# A Nanobody on the Surface of UvsY: A Case Study in Molecular Recognition

The target is UvsY from Eurybiavirus, and the sequence shown may be one domain of it.

Target sequence: MNLETLNDMWEKDSQLNDEKLDHDSLAIPKLHAKYLRLYNNFTTLRDQAELDVKRTYRDRWEYYTGKSEKPFPMKLIKTDVAIYLEADQEYQKSVLKAKYLNQMVESIKTILSAINNRSFHIKNAVEFAKFLKGYEI

Starting nanobody, with residues numbered sequentially along the chain: QVQLQESGGGLVQAGGSLRLSCAASGSDLSRDQITWYRQAPGKQREWVATMLSGDANFYASSVEGRFTLSRDNAKNTVYLQMNSLKPEDTAVYYCNLFGIFDNYWGQGTQVTVSS

Co-folded model of the target and the binder:
């Protein structure tokens, strides 16, 4: 699942039906449970990706310091090792993966907040509809 | 190099079942996010289901309760079991291995559900 799929799923799930406000209110706990499950799963994926950043850093450090099976072909002084590590493509990919997964987690957190606010808005719309029916009768 | 191969599509009557397969080479699917999409003629590609690492499964509302994801790690294959098929399920089904830099797609498999 990517950000586009998450946004498309939320776009469909966030729609209200004015004629079915009572049914939409009853669906809120189920909707919250769906996105909470997504949140917990992506939090785990992000945390694993953050650990993988540290592991990739160590593996590339071993490569640039001559401690791997097929080491970097040049001897580097300590300050040069840091420059090569920060520019290392495998390291950079691991960092960007962790950042992307964090963006997924933050997006789902925002959706959960919107679900809580939707419950409040539906409750207010139902109370207003009841008020209008009572006034007109 | 990662390669994905879908199979198991075909023609089936409404209410029938099919099992789609997504076999991978060059990647370990047990640690990857696998997603099924479908595209009907003249429509945009639609999300169907996602298996996250750790076998957490998520489904589009249109297929939930009818479609089930599973995997066989020994064969490096993910399955989409499609039950109670409807004519609106007619589409080309694609499996996707999501990567931020390396986004891999299969060739697709045709599913046709007759009324």
């Amino acid at each position: 699942m990517n950000l586009e799929t998450l946004n498309d799923m939320w776009e469909k799930d966030s729609q209200l039906n004015d004629e079915k406000l009572d049914h939409d209110s009853l669906a809120i706990p189920k909707l919250h449970a769906k996105y909470l499950r997504l949140y917990n799963n992506f939090t785990t994926l992000r945390d694993q990706a953050e650990l993988d950043v540290k592991r990739t850093y160590r593996d590339r450090w071993e490569y640039y310091t001559g401690k791997s099976e097929k080491p970097f072909p040049m001897k580097l002084i300590k300050t040069d090792v840091a420059i090569y590590l920060e520019a290392d493509q495998e390291y950079q990919k691991s960092v960007l993966k962790a950042k992307y997964l964090n963006q997924m987690v933050e997006s789902i957190k925002t959706i959960l907040s919107a679900i809580n606010n939707r419950s409040f808005h539906i409750k207010n719309a139902v109370e207003f509809a009841k008020f209008l029916k009572g006034y007109e009768i | 190099q990662v390669q994905l191969q879908e199979s198991g599509g075909g023609l089936v009557q409404a209410g029938g079942s099919l099992r789609l397969s997504c076999a991978a080479s060059g990647s370990d699917l047990s640690r990857d996010q696998i997603t099924w999409y479908r595209q009907a003629p003249g429509k945009q590609r639609e999300w169907v289901a996602t298996m996250l690492s750790g076998d957490a499964n998520f489904y589009a509302s249109s297929v939930e309760g009818r479609f089930t994801l599973s995997r066989d790690n020994a064969k490096n294959t993910v399955y989409l079991q499609m039950n109670s098929l409807k004519p609106e399920d007619t589409a080309v089904y694609y499996c996707n291995l999501f990567g931020i830099f390396d986004n891999y797609w299969g060739q697709g498999t045709q599913v046709t559900v007759s009324s």

Everything below was computed, not measured: both the structures and the verdicts on binding come from a model's own estimate of the interface.

## Trial 1: Ala56 to Val

The mutation Ala56 to Val, in CDR2 of the binder, was expected to reduce affinity, so the starting design remained the running best. Ala56 had made only light contact with the target's Arg37 and Asn41. With valine, the model could not place the complex reliably, so no new contacts can be described. The extra bulk may have fitted poorly beside those two residues in this design.

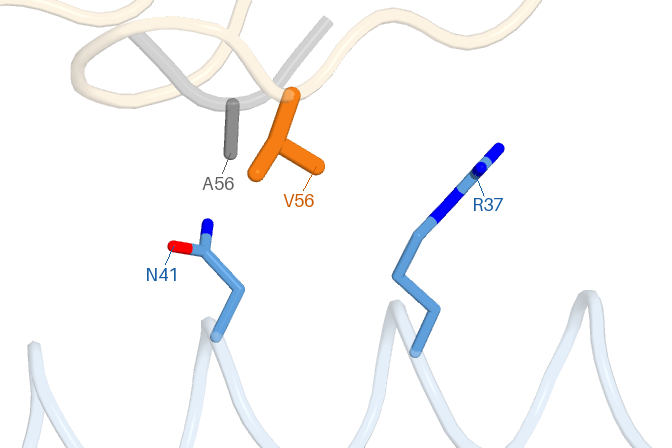
Close-up of Ala56 to Val, with the old side chain in gray, the new one in orange and the target's Arg37 and Asn41 in blue. The close-ups each come from a single predicted structure, whose polar contacts are dashed; only those that persist from model to model count as bonds in the text.

## Trial 2: Gln33 to Leu, Asn57 to Ser, Phe98 to Trp, Asp102 to Tyr

Four mutations were made together: Gln33 to Leu in CDR1, Asn57 to Ser in CDR2, and Phe98 to Trp and Asp102 to Tyr in CDR3. Predicted binding was reduced, and the starting design stayed in place. In it, the Gln33 side chain hydrogen-bonded to the backbone of the target's Met1 and packed against that residue, the backbone of Asn57 hydrogen-bonded to Arg37, Phe98 packed on Asn2 and Tyr100, and Asp102 grazed Lys93. The variant had no dependable pose. Leucine cannot make the side-chain hydrogen bond of Gln33, which may have contributed, but the four changes cannot be separated.

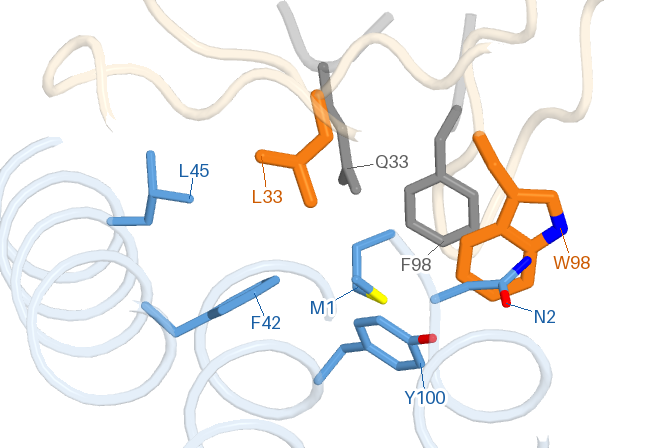
Close-up of Gln33 to Leu and Phe98 to Trp, with the target's Met1, Asn2, Phe42, Leu45 and Tyr100.

## Trial 3: Thr35 to Leu, Phe58 to Tyr, Phe98 to Tyr, Phe101 to Tyr

This trial combined Thr35 to Leu in CDR1, Phe58 to Tyr in CDR2, and Phe98 to Tyr and Phe101 to Tyr in CDR3. The set was predicted to be harmful, and the running best did not change. Before the mutations, the Thr35 side chain hydrogen-bonded to the backbone of Met1, Phe58 packed on Arg37 and Leu38, Phe98 on Asn2 and Tyr100, and Phe101 on Lys93 and Leu96. None of these contacts could be followed into the variant, whose placement was uncertain. Leucine's inability to hydrogen-bond through its side chain is one plausible cost, though no single mutation can be blamed.

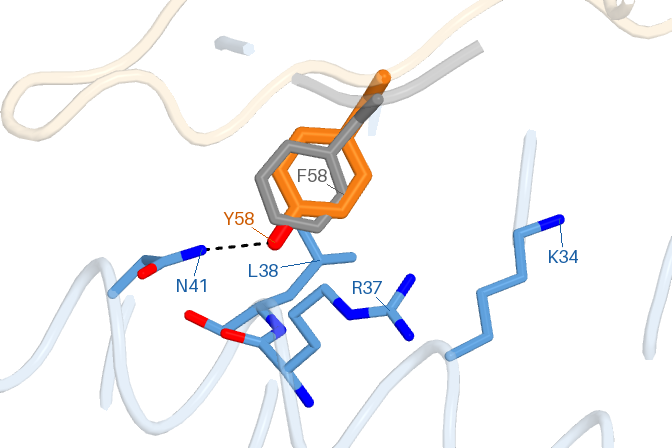
Close-up of Phe58 to Tyr, with the target's Lys34, Arg37, Leu38 and Asn41.

## Trial 4: Thr35 to Tyr, Phe58 to Glu

Thr35 to Tyr and Phe58 to Glu were tried as a pair. They were expected to hurt binding, and the starting design was kept. Thr35 had been hydrogen-bonded to the Met1 backbone, while Phe58 had packed on Arg37 and Leu38. No trustworthy pose emerged for the pair. Glutamate could in principle attract Arg37, but it gives up an aromatic, nonpolar surface beside Leu38; that loss may have mattered, although the larger residue at position 35 could equally be responsible.

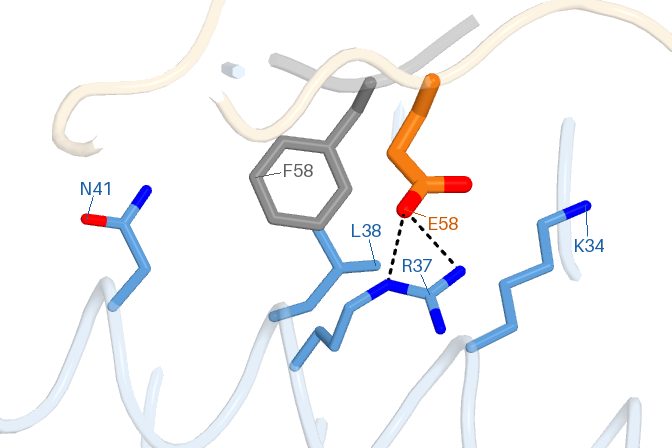
Close-up of Phe58 to Glu, with the target's Lys34, Arg37, Leu38 and Asn41.

## Trial 5: Gly99 to Glu

A single mutation in CDR3, Gly99 to Glu, was predicted to be helpful. It became the new running best, and Glu99 was carried forward. Neither glycine nor glutamate showed a lasting contact with the target, so the contacts do not account for the gain. A reasonable inference is long-range attraction: the neighboring Ile100 lay against the target's positively charged Lys97, and glutamate brings a negative charge to that area.

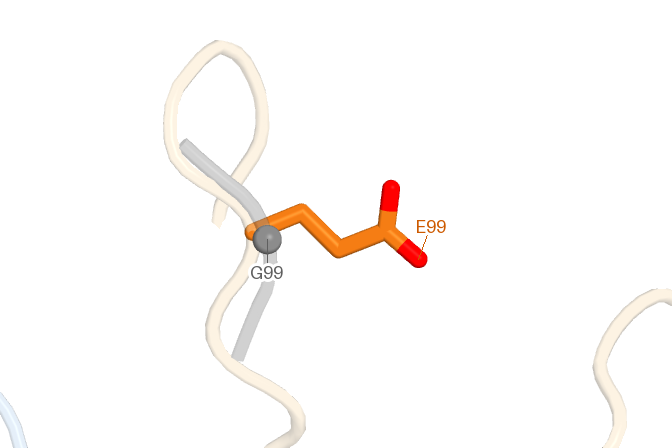
Close-up of Gly99 to Glu, where no target residue lies close enough to be drawn.

## Trial 6: Phe101 to Leu

For Phe101 to Leu, also in CDR3, predicted binding was unchanged, and the running best kept its phenylalanine. Phe101 packed on the target's Leu96; leucine packed on Leu96 and also on Lys93. Both side chains are large and nonpolar, which probably explains why the exchange looked harmless here.

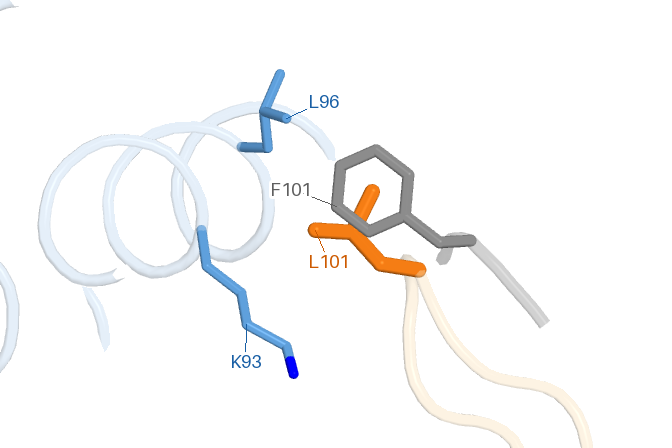
Close-up of Phe101 to Leu, with the target's Lys93 and Leu96.

## Trial 7: Ala56 to Leu

Ala56 to Leu put a larger nonpolar side chain at the CDR2 position probed in the first trial. Alone in this design, it was expected to reduce affinity, and Ala56 was retained. The alanine had touched Asn41 only lightly, and the leucine variant could not be positioned with confidence. As with valine, added bulk may have been hard to fit without other adjustments.

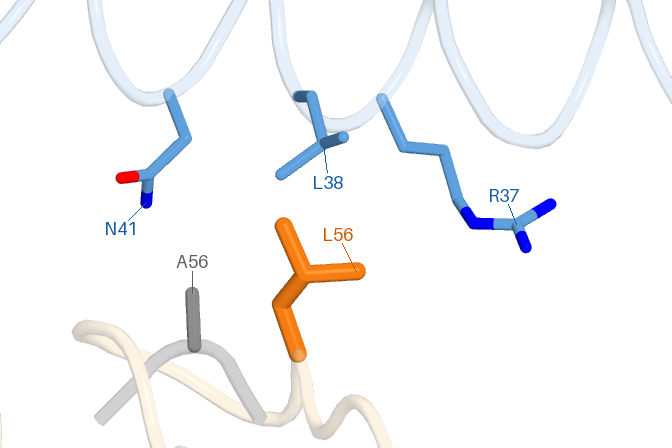
Close-up of Ala56 to Leu, with the target's Arg37, Leu38 and Asn41.

## Trial 8: Gln33 to Leu, Thr50 to Trp, Phe58 to Tyr, Tyr59 to Asp

Gln33 to Leu in CDR1 was combined with three CDR2 mutations: Thr50 to Trp, Phe58 to Tyr and Tyr59 to Asp. Predicted binding was greatly reduced, so the design with Glu99 remained the running best. Gln33 had hydrogen-bonded to the Met1 backbone and packed on Met1, as Thr50 also did; Phe58 had packed on Arg37, Leu38 and Asn41, and Tyr59 had brushed Lys34. The model offered no firm pose for the variant. Crowding by the much larger tryptophan near Met1 is one possible cause among several.

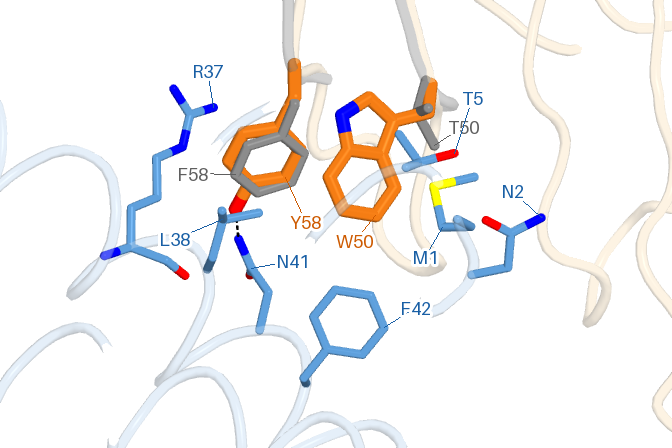
Close-up of Phe58 to Tyr and Thr50 to Trp, with the target's Met1, Asn2, Thr5, Arg37, Leu38, Asn41 and Phe42.

## Trial 9: Thr35 to Ser, Ser53 to Asp, Phe58 to Trp, Ile100 to Phe

The mutations were Thr35 to Ser in CDR1, Ser53 to Asp and Phe58 to Trp in CDR2, and Ile100 to Phe in CDR3. Together they were predicted to be severely harmful, and none was kept. Thr35 and Ser53 had made only slight contact, with Met1 and Leu45 respectively. Phe58 had packed on Arg37, Leu38 and Asn41, and Ile100 on Lys97 and Tyr100. With no reliable pose to compare, the cause stays open; larger aromatic rings at positions 58 and 100 may have disturbed surfaces that were already well filled.

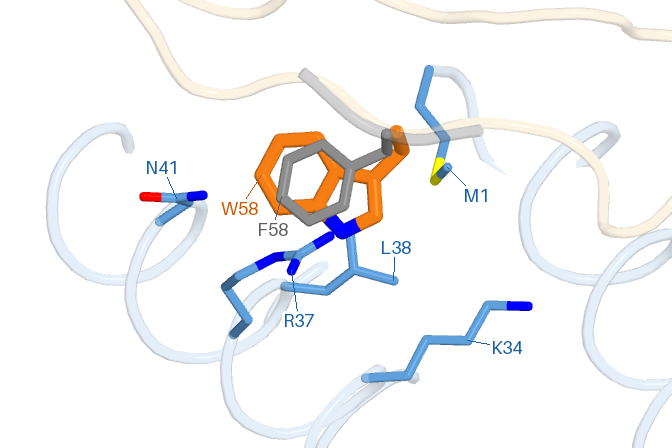
Close-up of Phe58 to Trp, with the target's Met1, Lys34, Arg37, Leu38 and Asn41.

## Trial 10: Gln33 to Val

Gln33 to Val tested this CDR1 position on its own. The mutation was expected to hurt, and Gln33 stayed in the running best. Glutamine hydrogen-bonded to the backbone of Met1 and packed against the residue. Valine's side chain cannot form a hydrogen bond, a likely reason for the loss, although the variant's own pose was too uncertain to show what replaced it.

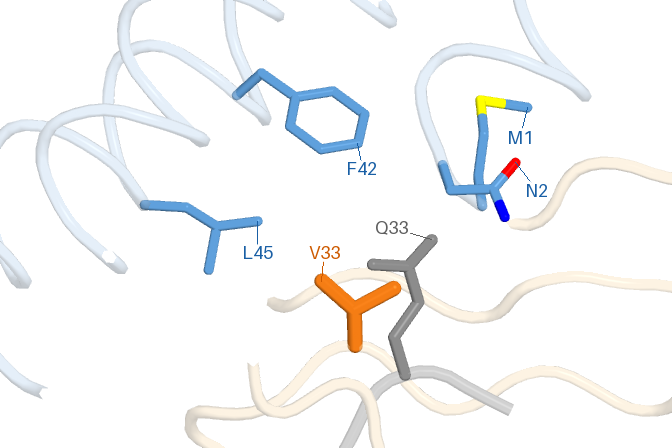
Close-up of Gln33 to Val, with the target's Met1, Asn2, Phe42 and Leu45.

## Trial 11: Gln33 to Ser, Gly54 to Ser

Gln33 to Ser in CDR1 and Gly54 to Ser in CDR2 were introduced together. The pair was expected to enhance affinity, and both serines entered the new running best. At position 33 contact shrank: glutamine's hydrogen bond and packing gave way to a light touch on Met1. At position 54, where glycine had made no stable contact, serine hydrogen-bonded to the target's Asn41. That new polar contact may explain the gain, but neither serine was tested alone.

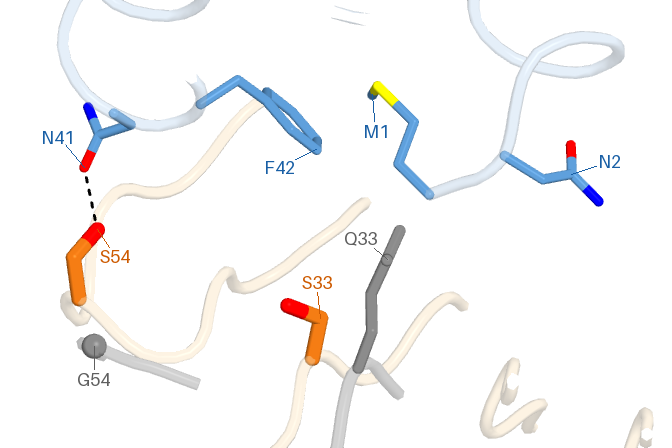
Close-up of Gln33 to Ser and Gly54 to Ser, with the target's Met1, Asn2, Asn41 and Phe42.

## Trial 12: Asp32 to Tyr, Ile34 to Val, Ala56 to Leu, Ile100 to Val

Asp32 to Tyr and Ile34 to Val in CDR1 were joined by Ala56 to Leu in CDR2 and Ile100 to Val in CDR3. Predicted binding was improved, and all four mutations were carried forward. Positions 32 and 34 had no steady contact before or after. Leu56 packed on Arg37 and Asn41, which Ala56 had only grazed, and Val100 kept Ile100's packing on Lys97 and Tyr100. Elsewhere, the binder's Arg45 gained a salt bridge with Glu4 and Phe58 added packing on Met9 and Lys34, while Trp47 lost its packing on Met1 and Asn57 its backbone hydrogen bond to Arg37. The wider nonpolar and charged contact plausibly outweighed those losses, but the credit belongs to the group. Leu56 had looked unfavorable alone in an earlier design, so its value may depend on its surroundings.

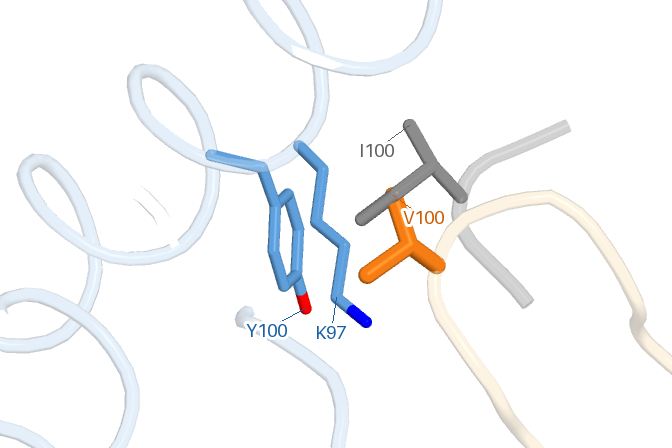
Close-up of Ile100 to Val, with the target's Lys97 and Tyr100.

## Trial 13: Ser54 to Asp, Phe58 to Leu

Ser54 to Asp and Phe58 to Leu, both in CDR2, were predicted to be harmful as a pair, and the running best was left as it was. Asp54 lost the hydrogen bond that Ser54 had made to Asn41. Leu58 still packed on Met9 and Leu38 but no longer on Lys34 and Arg37, consistent with its smaller, non-aromatic side chain. Leu52 gained packing on Met1, which evidently did not compensate in the prediction.

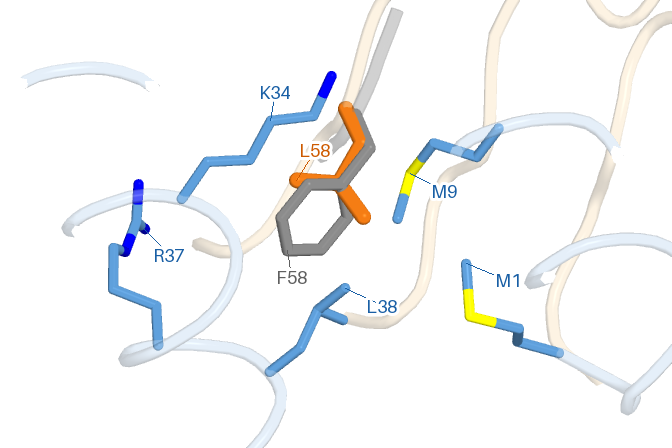
Close-up of Phe58 to Leu, with the target's Met1, Met9, Lys34, Arg37 and Leu38.

## Trial 14: Asp28 to Pro, Ser53 to Thr, Asp55 to Gly, Asn57 to Thr

Asp28 to Pro in CDR1 was combined with Ser53 to Thr, Asp55 to Gly and Asn57 to Thr in CDR2. The combination was expected to help, and all four mutations joined the running best. The contacts do not explain why. Positions 28, 53 and 55 had no stable contact before or after, position 57 touched Arg37 lightly throughout, and Leu56 even lost its packing on Arg37.

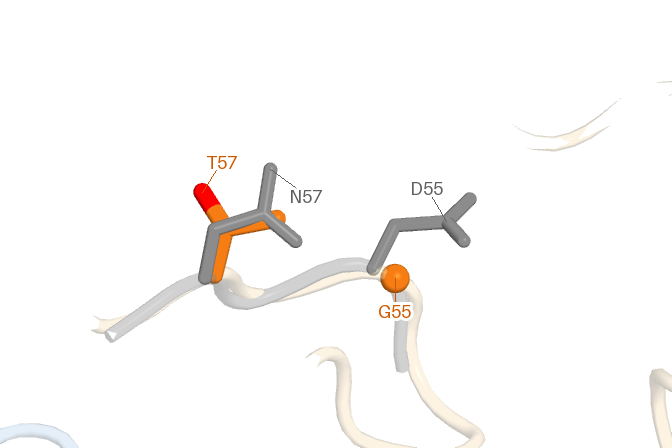
Close-up of Asn57 to Thr and Asp55 to Gly, where no target residue lies close enough to be drawn.

## Trial 15: Leu52 to Tyr, Tyr59 to Asp, Phe98 to Leu, Phe101 to Leu

Leu52 to Tyr and Tyr59 to Asp in CDR2 were combined with Phe98 to Leu and Phe101 to Leu in CDR3. A large loss of affinity was predicted, and none of the four was adopted. In the running best, Leu52 packed on Asn41 and Phe42, the backbone of Tyr59 hydrogen-bonded to Lys34, Phe98 packed on Met1, Asn2 and Tyr100, and Phe101 on Lys93 and Leu96. The variant's placement was unreliable. Disturbing so many contacts at once may explain the size of the drop, but not which mutation drove it.

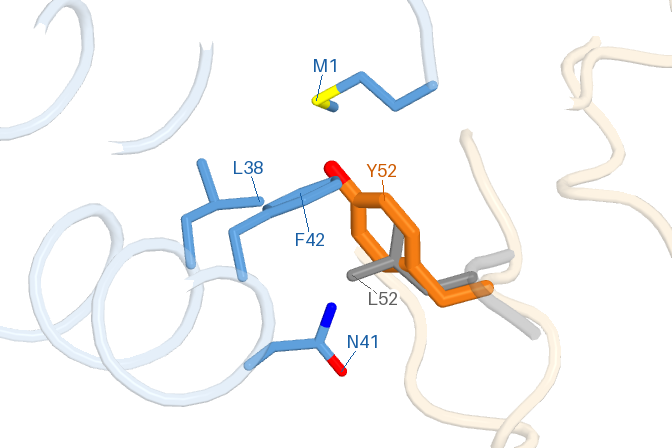
Close-up of Leu52 to Tyr, laid onto the earlier design's pose, with the target's Met1, Leu38, Asn41 and Phe42.

## Trial 16: Phe98 to Tyr

Phe98 to Tyr, a single CDR3 mutation, was predicted to be harmless but brought no gain, so Phe98 was kept. Both residues packed on the target's Met1, Asn2 and Tyr100. The shared aromatic ring probably accounts for the similar result.

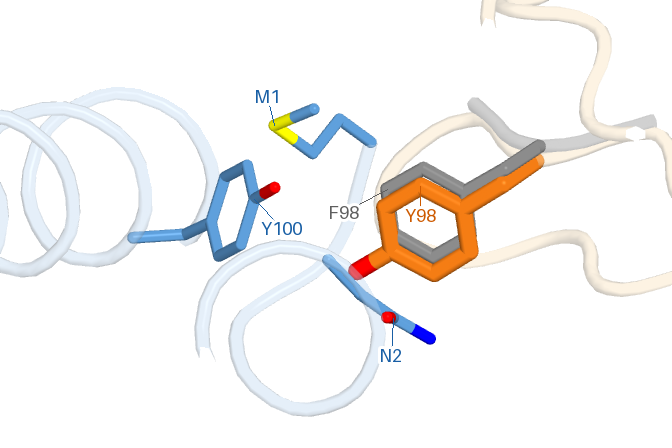
Close-up of Phe98 to Tyr, with the target's Met1, Asn2 and Tyr100.

## Trial 17: Leu52 to Ser

Leu52 to Ser, alone in CDR2, was expected to reduce affinity greatly, and Leu52 was retained. Leucine packed on Asn41 and Phe42; serine only skimmed Asn41. Tyr37 also lost a hydrogen bond to Asp8, and Phe58 its packing on Lys34, while Trp47 gained packing on Thr5. The small, polar serine offers little nonpolar surface to Phe42, a likely source of the loss.

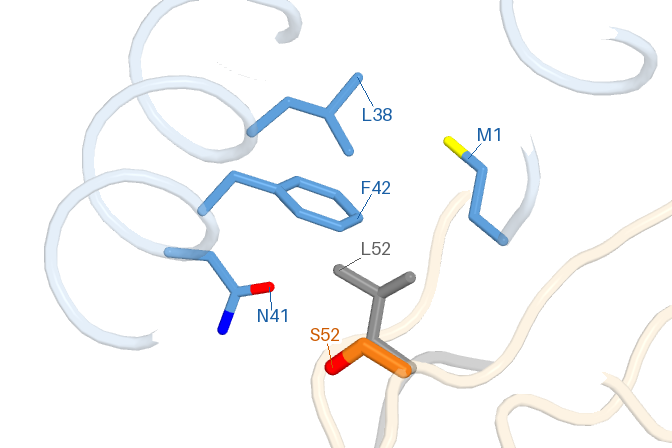
Close-up of Leu52 to Ser, with the target's Met1, Leu38, Asn41 and Phe42.

## The final design

The best design overall was the one reached with Pro28, Thr53, Gly55 and Thr57, which also carried Tyr32, Ser33, Val34, Ser54, Leu56, Glu99 and Val100. Its predicted binding was far better than the starting design's, with moderate confidence in the modelled interface.

Final nanobody sequence: QVQLQESGGGLVQAGGSLRLSCAASGSPLSRYSVTWYRQAPGKQREWVATMLTSGLTFYASSVEGRFTLSRDNAKNTVYLQMNSLKPEDTAVYYCNLFEVFDNYWGQGTQVTVSS

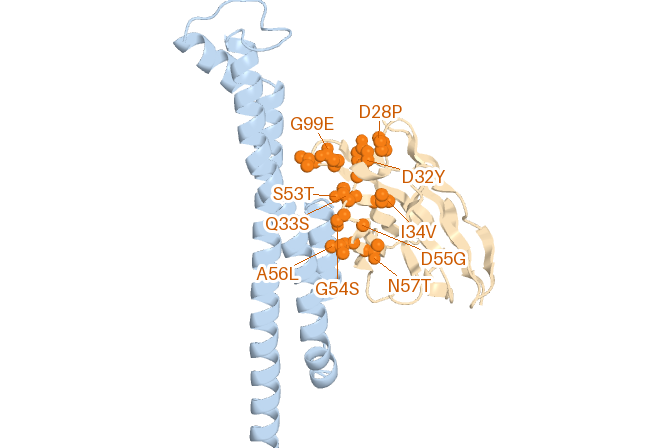
The whole final complex, with the target in pale blue, the binder in pale orange and the side chains that differ from the start as orange spheres.

## What UvsY wants from a binder

The predictions favor a nonpolar CDR2 core. Leucine at position 52, against the target's Asn41 and Phe42, has the clearest support, since serine alone was costly; tyrosine failed only within a group. Phenylalanine at 58 packed on Met9, Lys34, Arg37 and Leu38 in the final model. Tyrosine, tryptophan, leucine and glutamate there all appeared in losing combinations, never alone, so keeping phenylalanine is prudent rather than proven. Leucine at 56 seems to depend on context.

Near Met1 and Asn41, small polar side chains are favored. In the final model, Ser33 hydrogen-bonded to the Met1 backbone and Ser54 to Asn41. Valine at 33 was unfavorable alone, and leucine there appeared only in losing groups. Aspartate at 54 lost its hydrogen bond, though it was tested alongside another mutation.

In CDR3, the target's Lys97 favors a negative charge: Glu99 helped alone and formed a salt bridge with Lys97 in the final model. Beside it, position 98 suits an aromatic ring, either phenylalanine or tyrosine, position 100 accepts valine, and position 101 tolerates phenylalanine or leucine.

The framework contributes as well, with Arg45 paired with Glu4, Glu46 with Lys12, and Tyr37 hydrogen-bonded to Thr5 and Asp8. What the predictions advise against is replacing Leu52 with a small polar residue or Gln33 with valine and, more tentatively, placing aspartate at position 59, where it appeared only in groups that fared very poorly.